# Side-chain replacements in a minibinder against an NYN domain-containing protein

A surface rich in alanine and glycine offers a binder little to grip. On this NYN domain-containing protein from Actinomycetota, the site combines such a helix, carrying one bulky tryptophan, with neighboring strands and loops that mix nonpolar and charged groups. The problem is to cover the shallow, greasy portion without stranding polar groups away from water.

Target sequence: MTTDTTVLLDADTVAGWRRSTPSLEQLHSAIEDLRRQHPDVEVAVVADPSLKWALPSGEQQRFEDDIVSRTVVCAPAGTRDGHGAWIAAVAAAAGAGGRRVVVVTDRAVLDLPIARLGRNGDRFSFDLAGAAPLSPDAIRDSGSSRHHRGRR

Starting binder, 73 residues: MSKKIKKFRKKHKKVFKRFRKYAKKNGLFDPKEVEEAEALLLEAIAKFDLDVSDEQFESLFFALILILLKPRQ

Folding the sequences together gives this model.
């Protein structure tokens, strides 16, 4: 049992998983499933501020309520690499503080353990035990290499 | 790096001060652990050059505190 594990959920990835339009209801369902399946992990949910405007209009107020209640924490607007850099900063700080950090995201720029989001019946599943830092092959296969960063 | 850390510490000094008061008044967290979390966040912010508003920084700090500091037993 790993009471020192923290799961960082990229809300944009989870809300948009297998969808053309993201769903806040899907995000909440996934959070519930994660907490039920792994009651001893800490869960942090991070969103890009633009997620609100991609959600259906009927969900936008609830998204704001989630921010006020801190169910969701928004990355700062105008961050250069979007909320990927914000996720990396939180993960680095938590890891330096002694936490095992596992990230649920479709972003490939992070050198962090990535847990795959899946489905088992009508419930979401999270492969936390199998999470590992991205390998060079996994980074190459993703196609999101650092080739276009240019500014470095 | 230490220059960026000093910059961000100065910029967000009021955020840290408000949180320390809140945590102490409500007995929520060990002050030593809060100071350690502050240092960790500043190092991370400097590493990733996250130049954000106090409000956004406070959200980040609160998230980190909840991750690092377990509820009192």

All structures and binding effects here are a model's computed estimates, and none is measured. Each step alters the parent, meaning the best design so far.

## Step 1: S59Q

Binder S59, in helix 3, only grazes target V73 before its replacement by glutamine. With S59Q, the predicted association seems to deteriorate, and the parent stays. The variant has no reliable pose, so contacts cannot explain the decline.

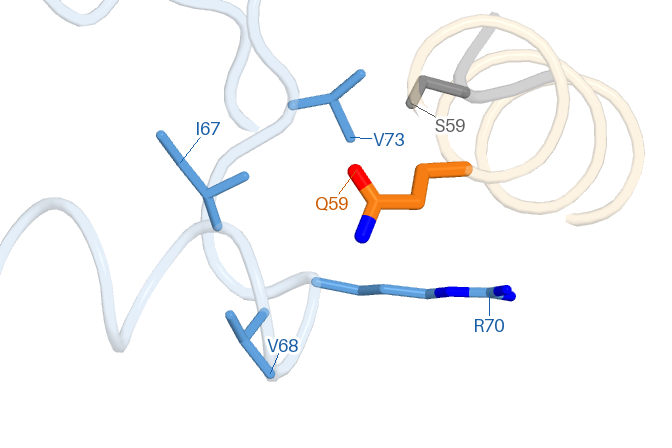
S59Q beside target R70 and V73, with the old side chain gray, the new one orange and target residues blue. Here and below, any dashes link polar atoms that lie close in one sampled model; the text follows the consensus of the predictions, so the two can differ.

## Step 2: F48L, V52M and L69Q

Binder F48, in helix 2, rests on target A88, A89 and A92. Loop residue V52 has no steady contact, and L69 brushes target R99. For these replacements, the computed verdict is unfavorable, and none is kept. No dependable pose emerges. Losing the ring that covers the alanines may matter, but the effects cannot be separated.

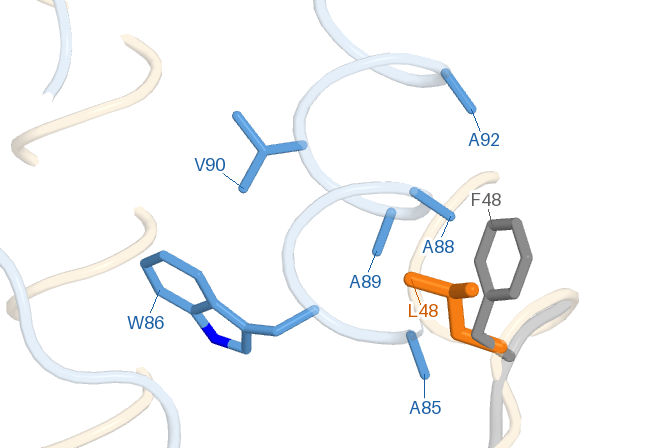
F48L, laid onto the parent's pose, near target A88, A89 and A92.

## Step 3: L60M

Binder L60, in helix 3, lies against target W86 and V90. The L60M variant is predicted to bind better and becomes the parent. Methionine keeps both partners, while binder S59 and A63 now pack against W86, with S59 also forming a hydrogen bond to it. The flexible, unbranched side chain probably lets the helix settle around the tryptophan.

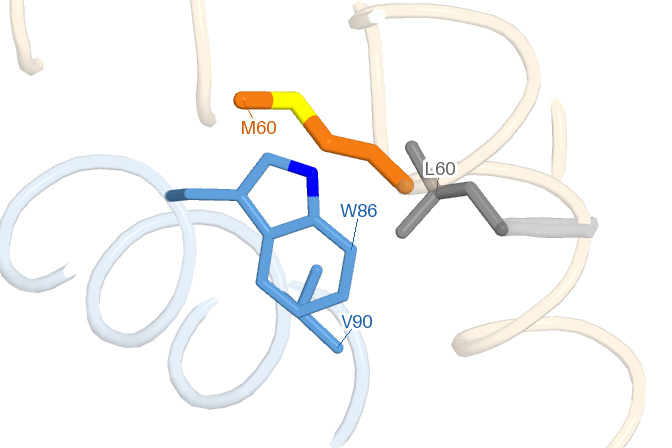
L60M with target W86 and V90.

## Step 4: L40I, E55Y and I67D

Binder L40 covers target A93, A96 and G97, and E55 touches target P76. Binder I67 contacts target T6, A44 and A94, and its backbone hydrogen-bonds to R99. With all three replaced, the modelled association seems to deteriorate sharply, so the parent stands. The pose is unreliable. Burying aspartate among largely nonpolar neighbors is a plausible cost, though it is not isolated.

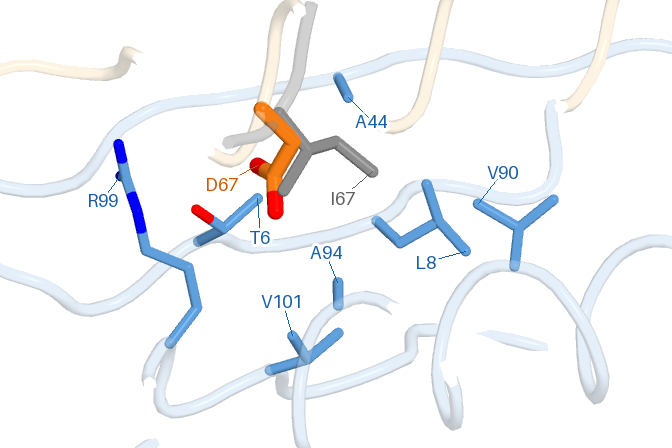
I67D, laid onto the parent's pose, near target T6, A44, A94 and R99.

## Step 5: S59I

Binder S59 now packs against target W86 and hydrogen-bonds to it. For S59I, the predicted verdict is unfavorable, and serine stays. Isoleucine only skims target V73, C74 and W86, apparently giving up the hydrogen bond for little packing. Polarity alone seems insufficient here, since glutamine also fares worse.

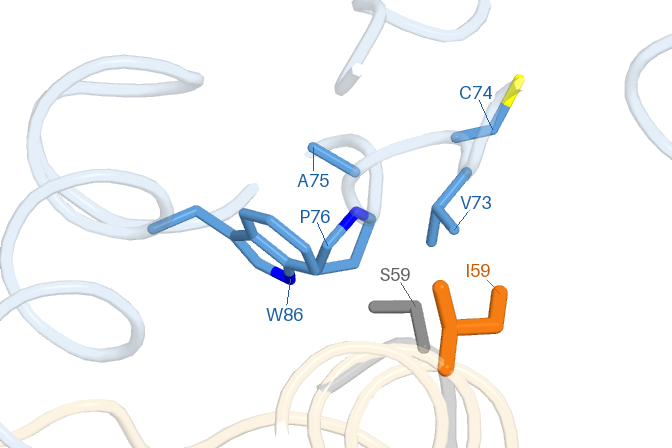
S59I with target V73, C74 and W86.

## Step 6: L68K

Binder L68, in helix 3, sits on target A94, G97 and R99, with a backbone hydrogen bond to R99. The L68K variant is expected to bind far worse and is dropped. No trustworthy pose remains. Lysine likely covers this nonpolar patch poorly and brings a positive charge close to the arginine.

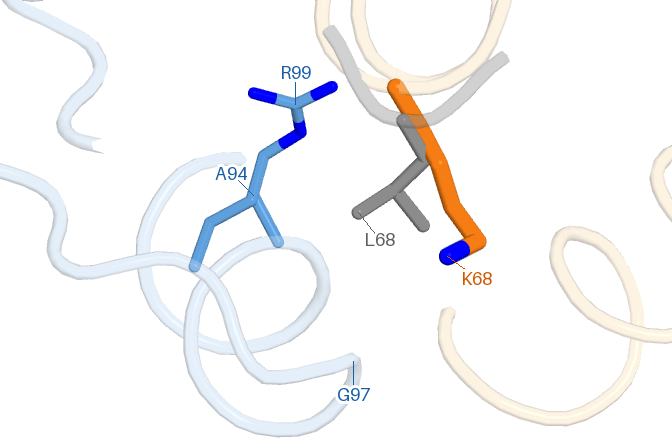
L68K with target A94, G97 and R99.

## Step 7: Q56S

Binder Q56, in helix 3, leans on target T79. With Q56S, the computed association seems to improve, and this variant becomes the parent. Serine lightly touches target P76, T79 and W86, and binder L50 gains contact with target D81. A shorter side chain may let the adjoining binder loop approach more closely.

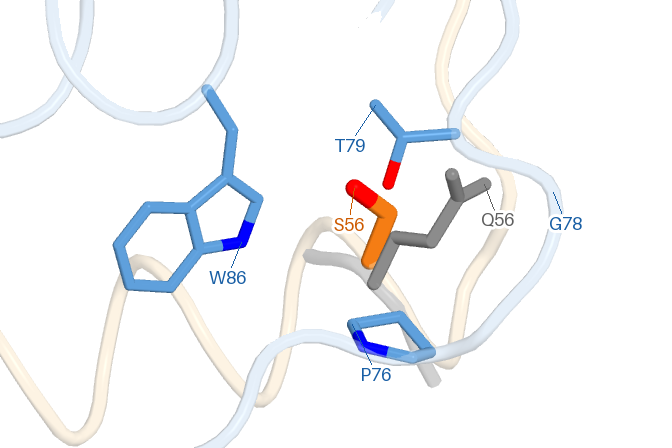
Q56S with target P76, T79 and W86.

## Step 8: F48Y, S59E and A63L

Binder F48 covers target A88, A89 and A92, S59 hydrogen-bonds to target W86, and A63 touches target W86 and V90. For the three replacements together, the modelled verdict is favorable, and all carry forward.

Y48 retains A88 and A89, E59 forms a salt bridge with target R70, and L63 keeps the partners of the alanine. Target W86 gains packing from binder L50 and a hydrogen bond from binder S56. Binder L40, L50 and F62 lose contact with target G97, D81 and V73, respectively. Charge pairing and fuller enclosure of the tryptophan could both help, but no single replacement can be credited.

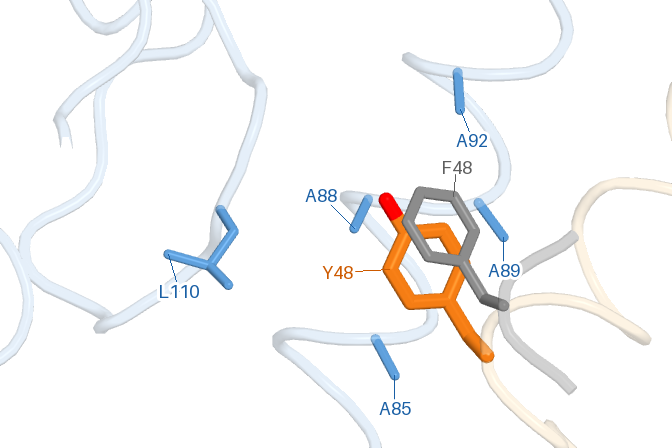
F48Y with target A88, A89 and A92.

## Step 9: F8I and P71G

Neither binder F8, in helix 1, nor loop residue P71 touches the target steadily. This variant is predicted to bind worse, and the parent is retained. The G71 backbone hydrogen-bonds to target R99 and binder I67 gains target A94, but binder L50 leaves target W86. I8 remains off the interface. A looser loop or altered packing within the binder may outweigh the gains.

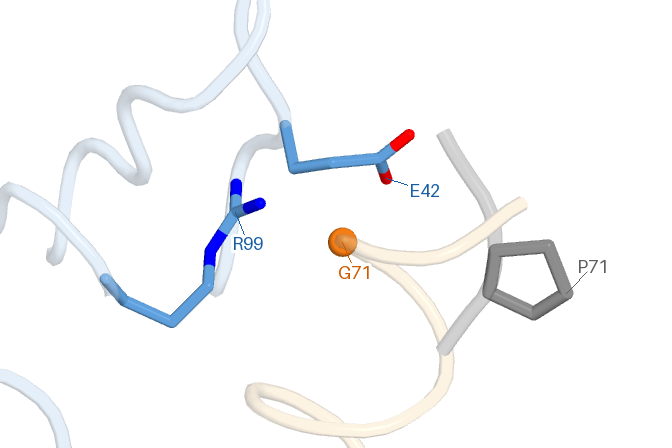
P71G near target E42 and R99, with the parent laid onto the new pose.

## Step 10: V34A

Binder V34, in helix 2, has no persistent target contact. With V34A, the predicted association seems to deteriorate greatly, so valine stays. Alanine also makes no steady contact, yet the interface shifts: binder F62 gains target V73, binder L63 gains target L8 and V46, and binder L50 loses target W86. These changes hardly explain so large a decline; valine may support the binder's own fold.

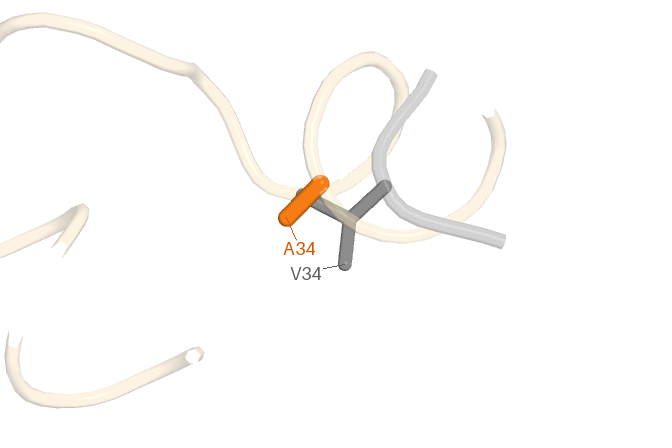
V34A, with no target residue close enough to be drawn.

## Step 11: L66M and K70A

Binder L66 grazes target E42, and loop residue K70 grazes target E42 and R99. For this pair, the computed verdict is favorable, giving a new parent. Neither new residue holds a steady contact, and binder R72 moves near the like charge of target R99. The contacts do not account for the improvement.

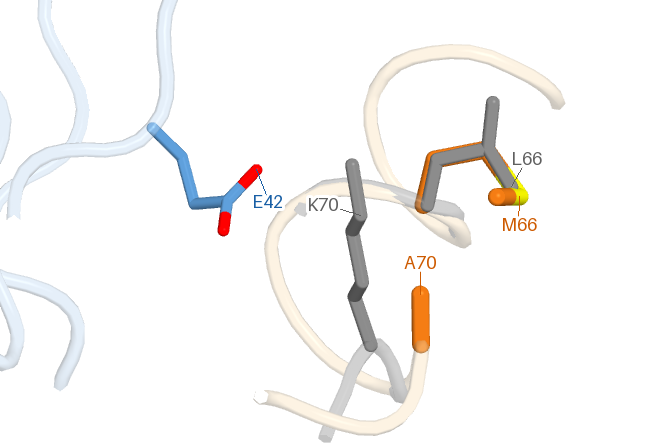
K70A and L66M near target E42.

## Step 12: M60Y and I67L

Binder M60 packs against target W86 and V90, and I67 against target T6 and R99. The variant is expected to bind far worse and is set aside. It lacks a credible pose. A rigid ring may crowd the tryptophan, or leucine may fit the isoleucine's place poorly, and the pairing leaves this unresolved.

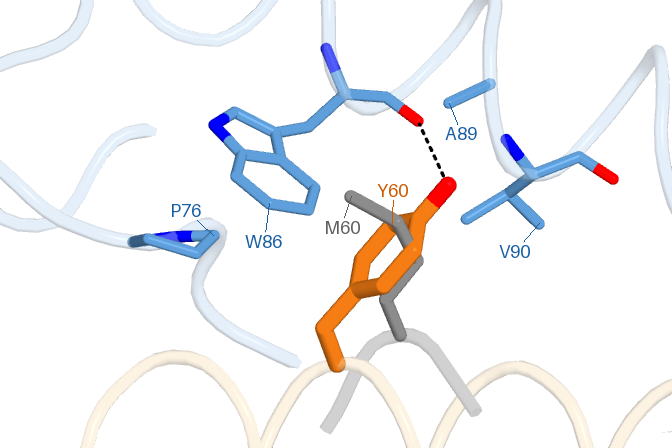
M60Y with target P76, W86, A89 and V90.

## Step 13: L63I

Binder L63 contacts target W86 and V90. With L63I, the modelled association seems to deteriorate, and leucine stays. Isoleucine keeps W86 but trades V90 for target V73, which binder E59 also now touches. Binder S56 loses its hydrogen bond to the target P76 backbone. Branching nearer the main chain probably shifts how helix 3 sits.

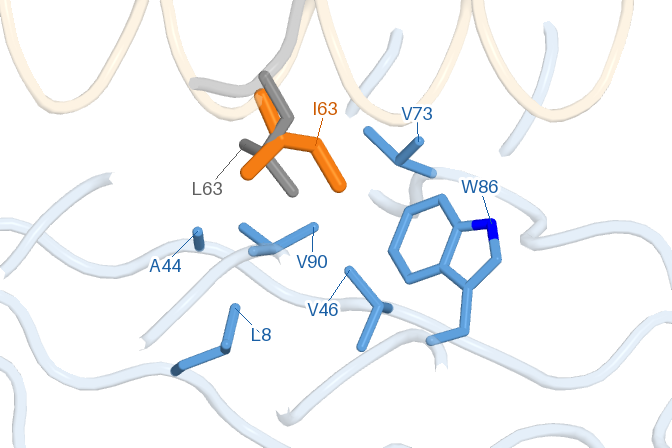
L63I with target V73, W86 and V90.

## Step 14: R72K

Binder R72, in the terminal loop, touches target E42 and R99, forming a salt bridge with the former despite the like charge of the latter. For R72K, the predicted verdict is neutral, and the parent is unchanged. Lysine loses the packing and the bridge but stays near R99, suggesting that this peripheral pairing contributes little.

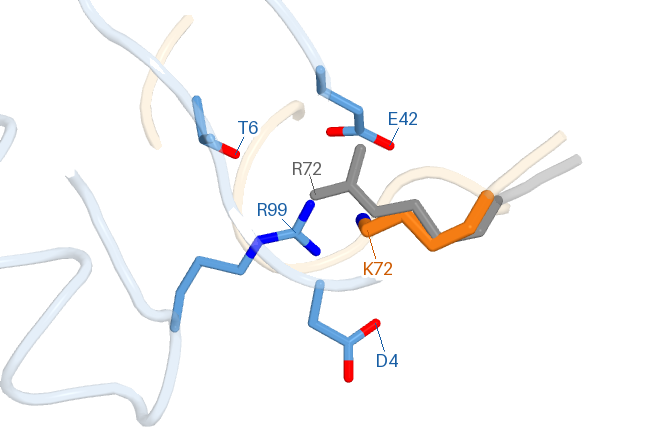
R72K with target E42 and R99.

## Step 15: Y48K, E59M and L68S

Binder Y48 rests on target A88 and A89, E59 pairs with target R70, and L68 covers target A94 and G97. The variant is predicted to bind far worse and is discarded.

K48 still reaches both alanines, but M59 exchanges the salt bridge for contact with target P76, and S68 merely brushes target A94 and R99. Binder E55 and L63 gain target P76 and V46, respectively, while binder L50 loses target W86, I67 loses target R99, and S56 loses its bond to the P76 backbone. Reduced nonpolar cover and lost polar pairing likely share the cost.

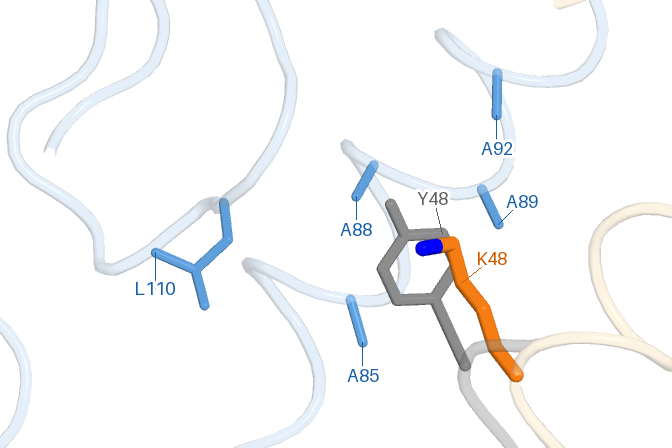
Y48K with target A88, A89 and A92.

## Step 16: S56A

Binder S56 packs against target P76 and hydrogen-bonds to both its backbone and target W86. With S56A, the computed association seems to deteriorate, so serine stays. Alanine keeps the P76 packing but neither hydrogen bond, and binder L50 loses W86. Taken with the glutamine result, this suggests that the position needs a hydroxyl as well as small size.

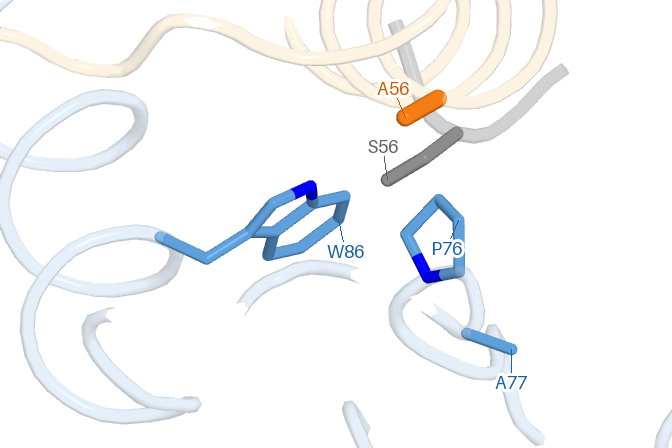
S56A with target P76, A77 and W86.

## What the target asks of a binder

The best design is the parent from step 11, carrying F48Y, Q56S, S59E, L60M, A63L, L66M and K70A. It is predicted to bind far better than the start, with a confidently modelled interface.

Final sequence: MSKKIKKFRKKHKKVFKRFRKYAKKNGLFDPKEVEEAEALLLEAIAKYDLDVSDESFEEMFFLLIMILLAPRQ

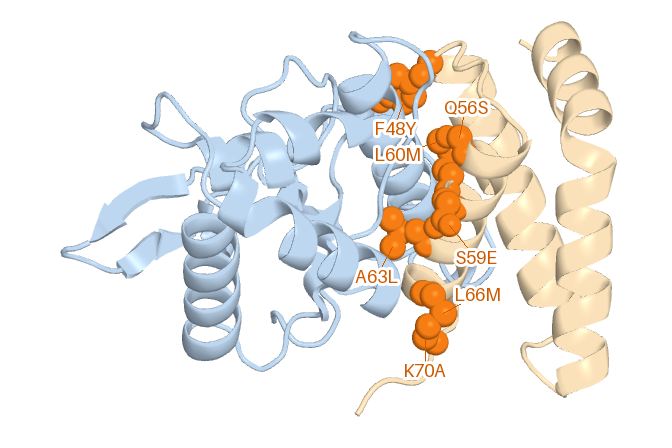
The final complex, with the target pale blue, the binder pale orange and side chains that differ from the start as orange spheres.

The predictions favor nonpolar cover along the target helix. Binder L40, A44, Y48, L64 and L68 line its alanine-rich face, while I67 reaches target T6 and R99. Around target W86, they favor flexible methionine at binder position 60 and leucine over isoleucine at 63, with L50 alongside. Contact between L50 and W86 disappears in several poorer variants, though it is not shown to be the cause.

At the margin, the favored polar groups have specific partners: a small hydroxyl at binder position 56 for target P76 and W86 and, less certainly, glutamate at 59 for target R70. Binder position 72 accepts either arginine or lysine.

The predictions argue against lysine at binder position 68, glutamine or isoleucine at 59, and trimming V34, even though it lies off the interface. Evidence against nonaromatic residues at 48, tyrosine at 60 and replacing I67 is weaker, because those changes occur only in combinations.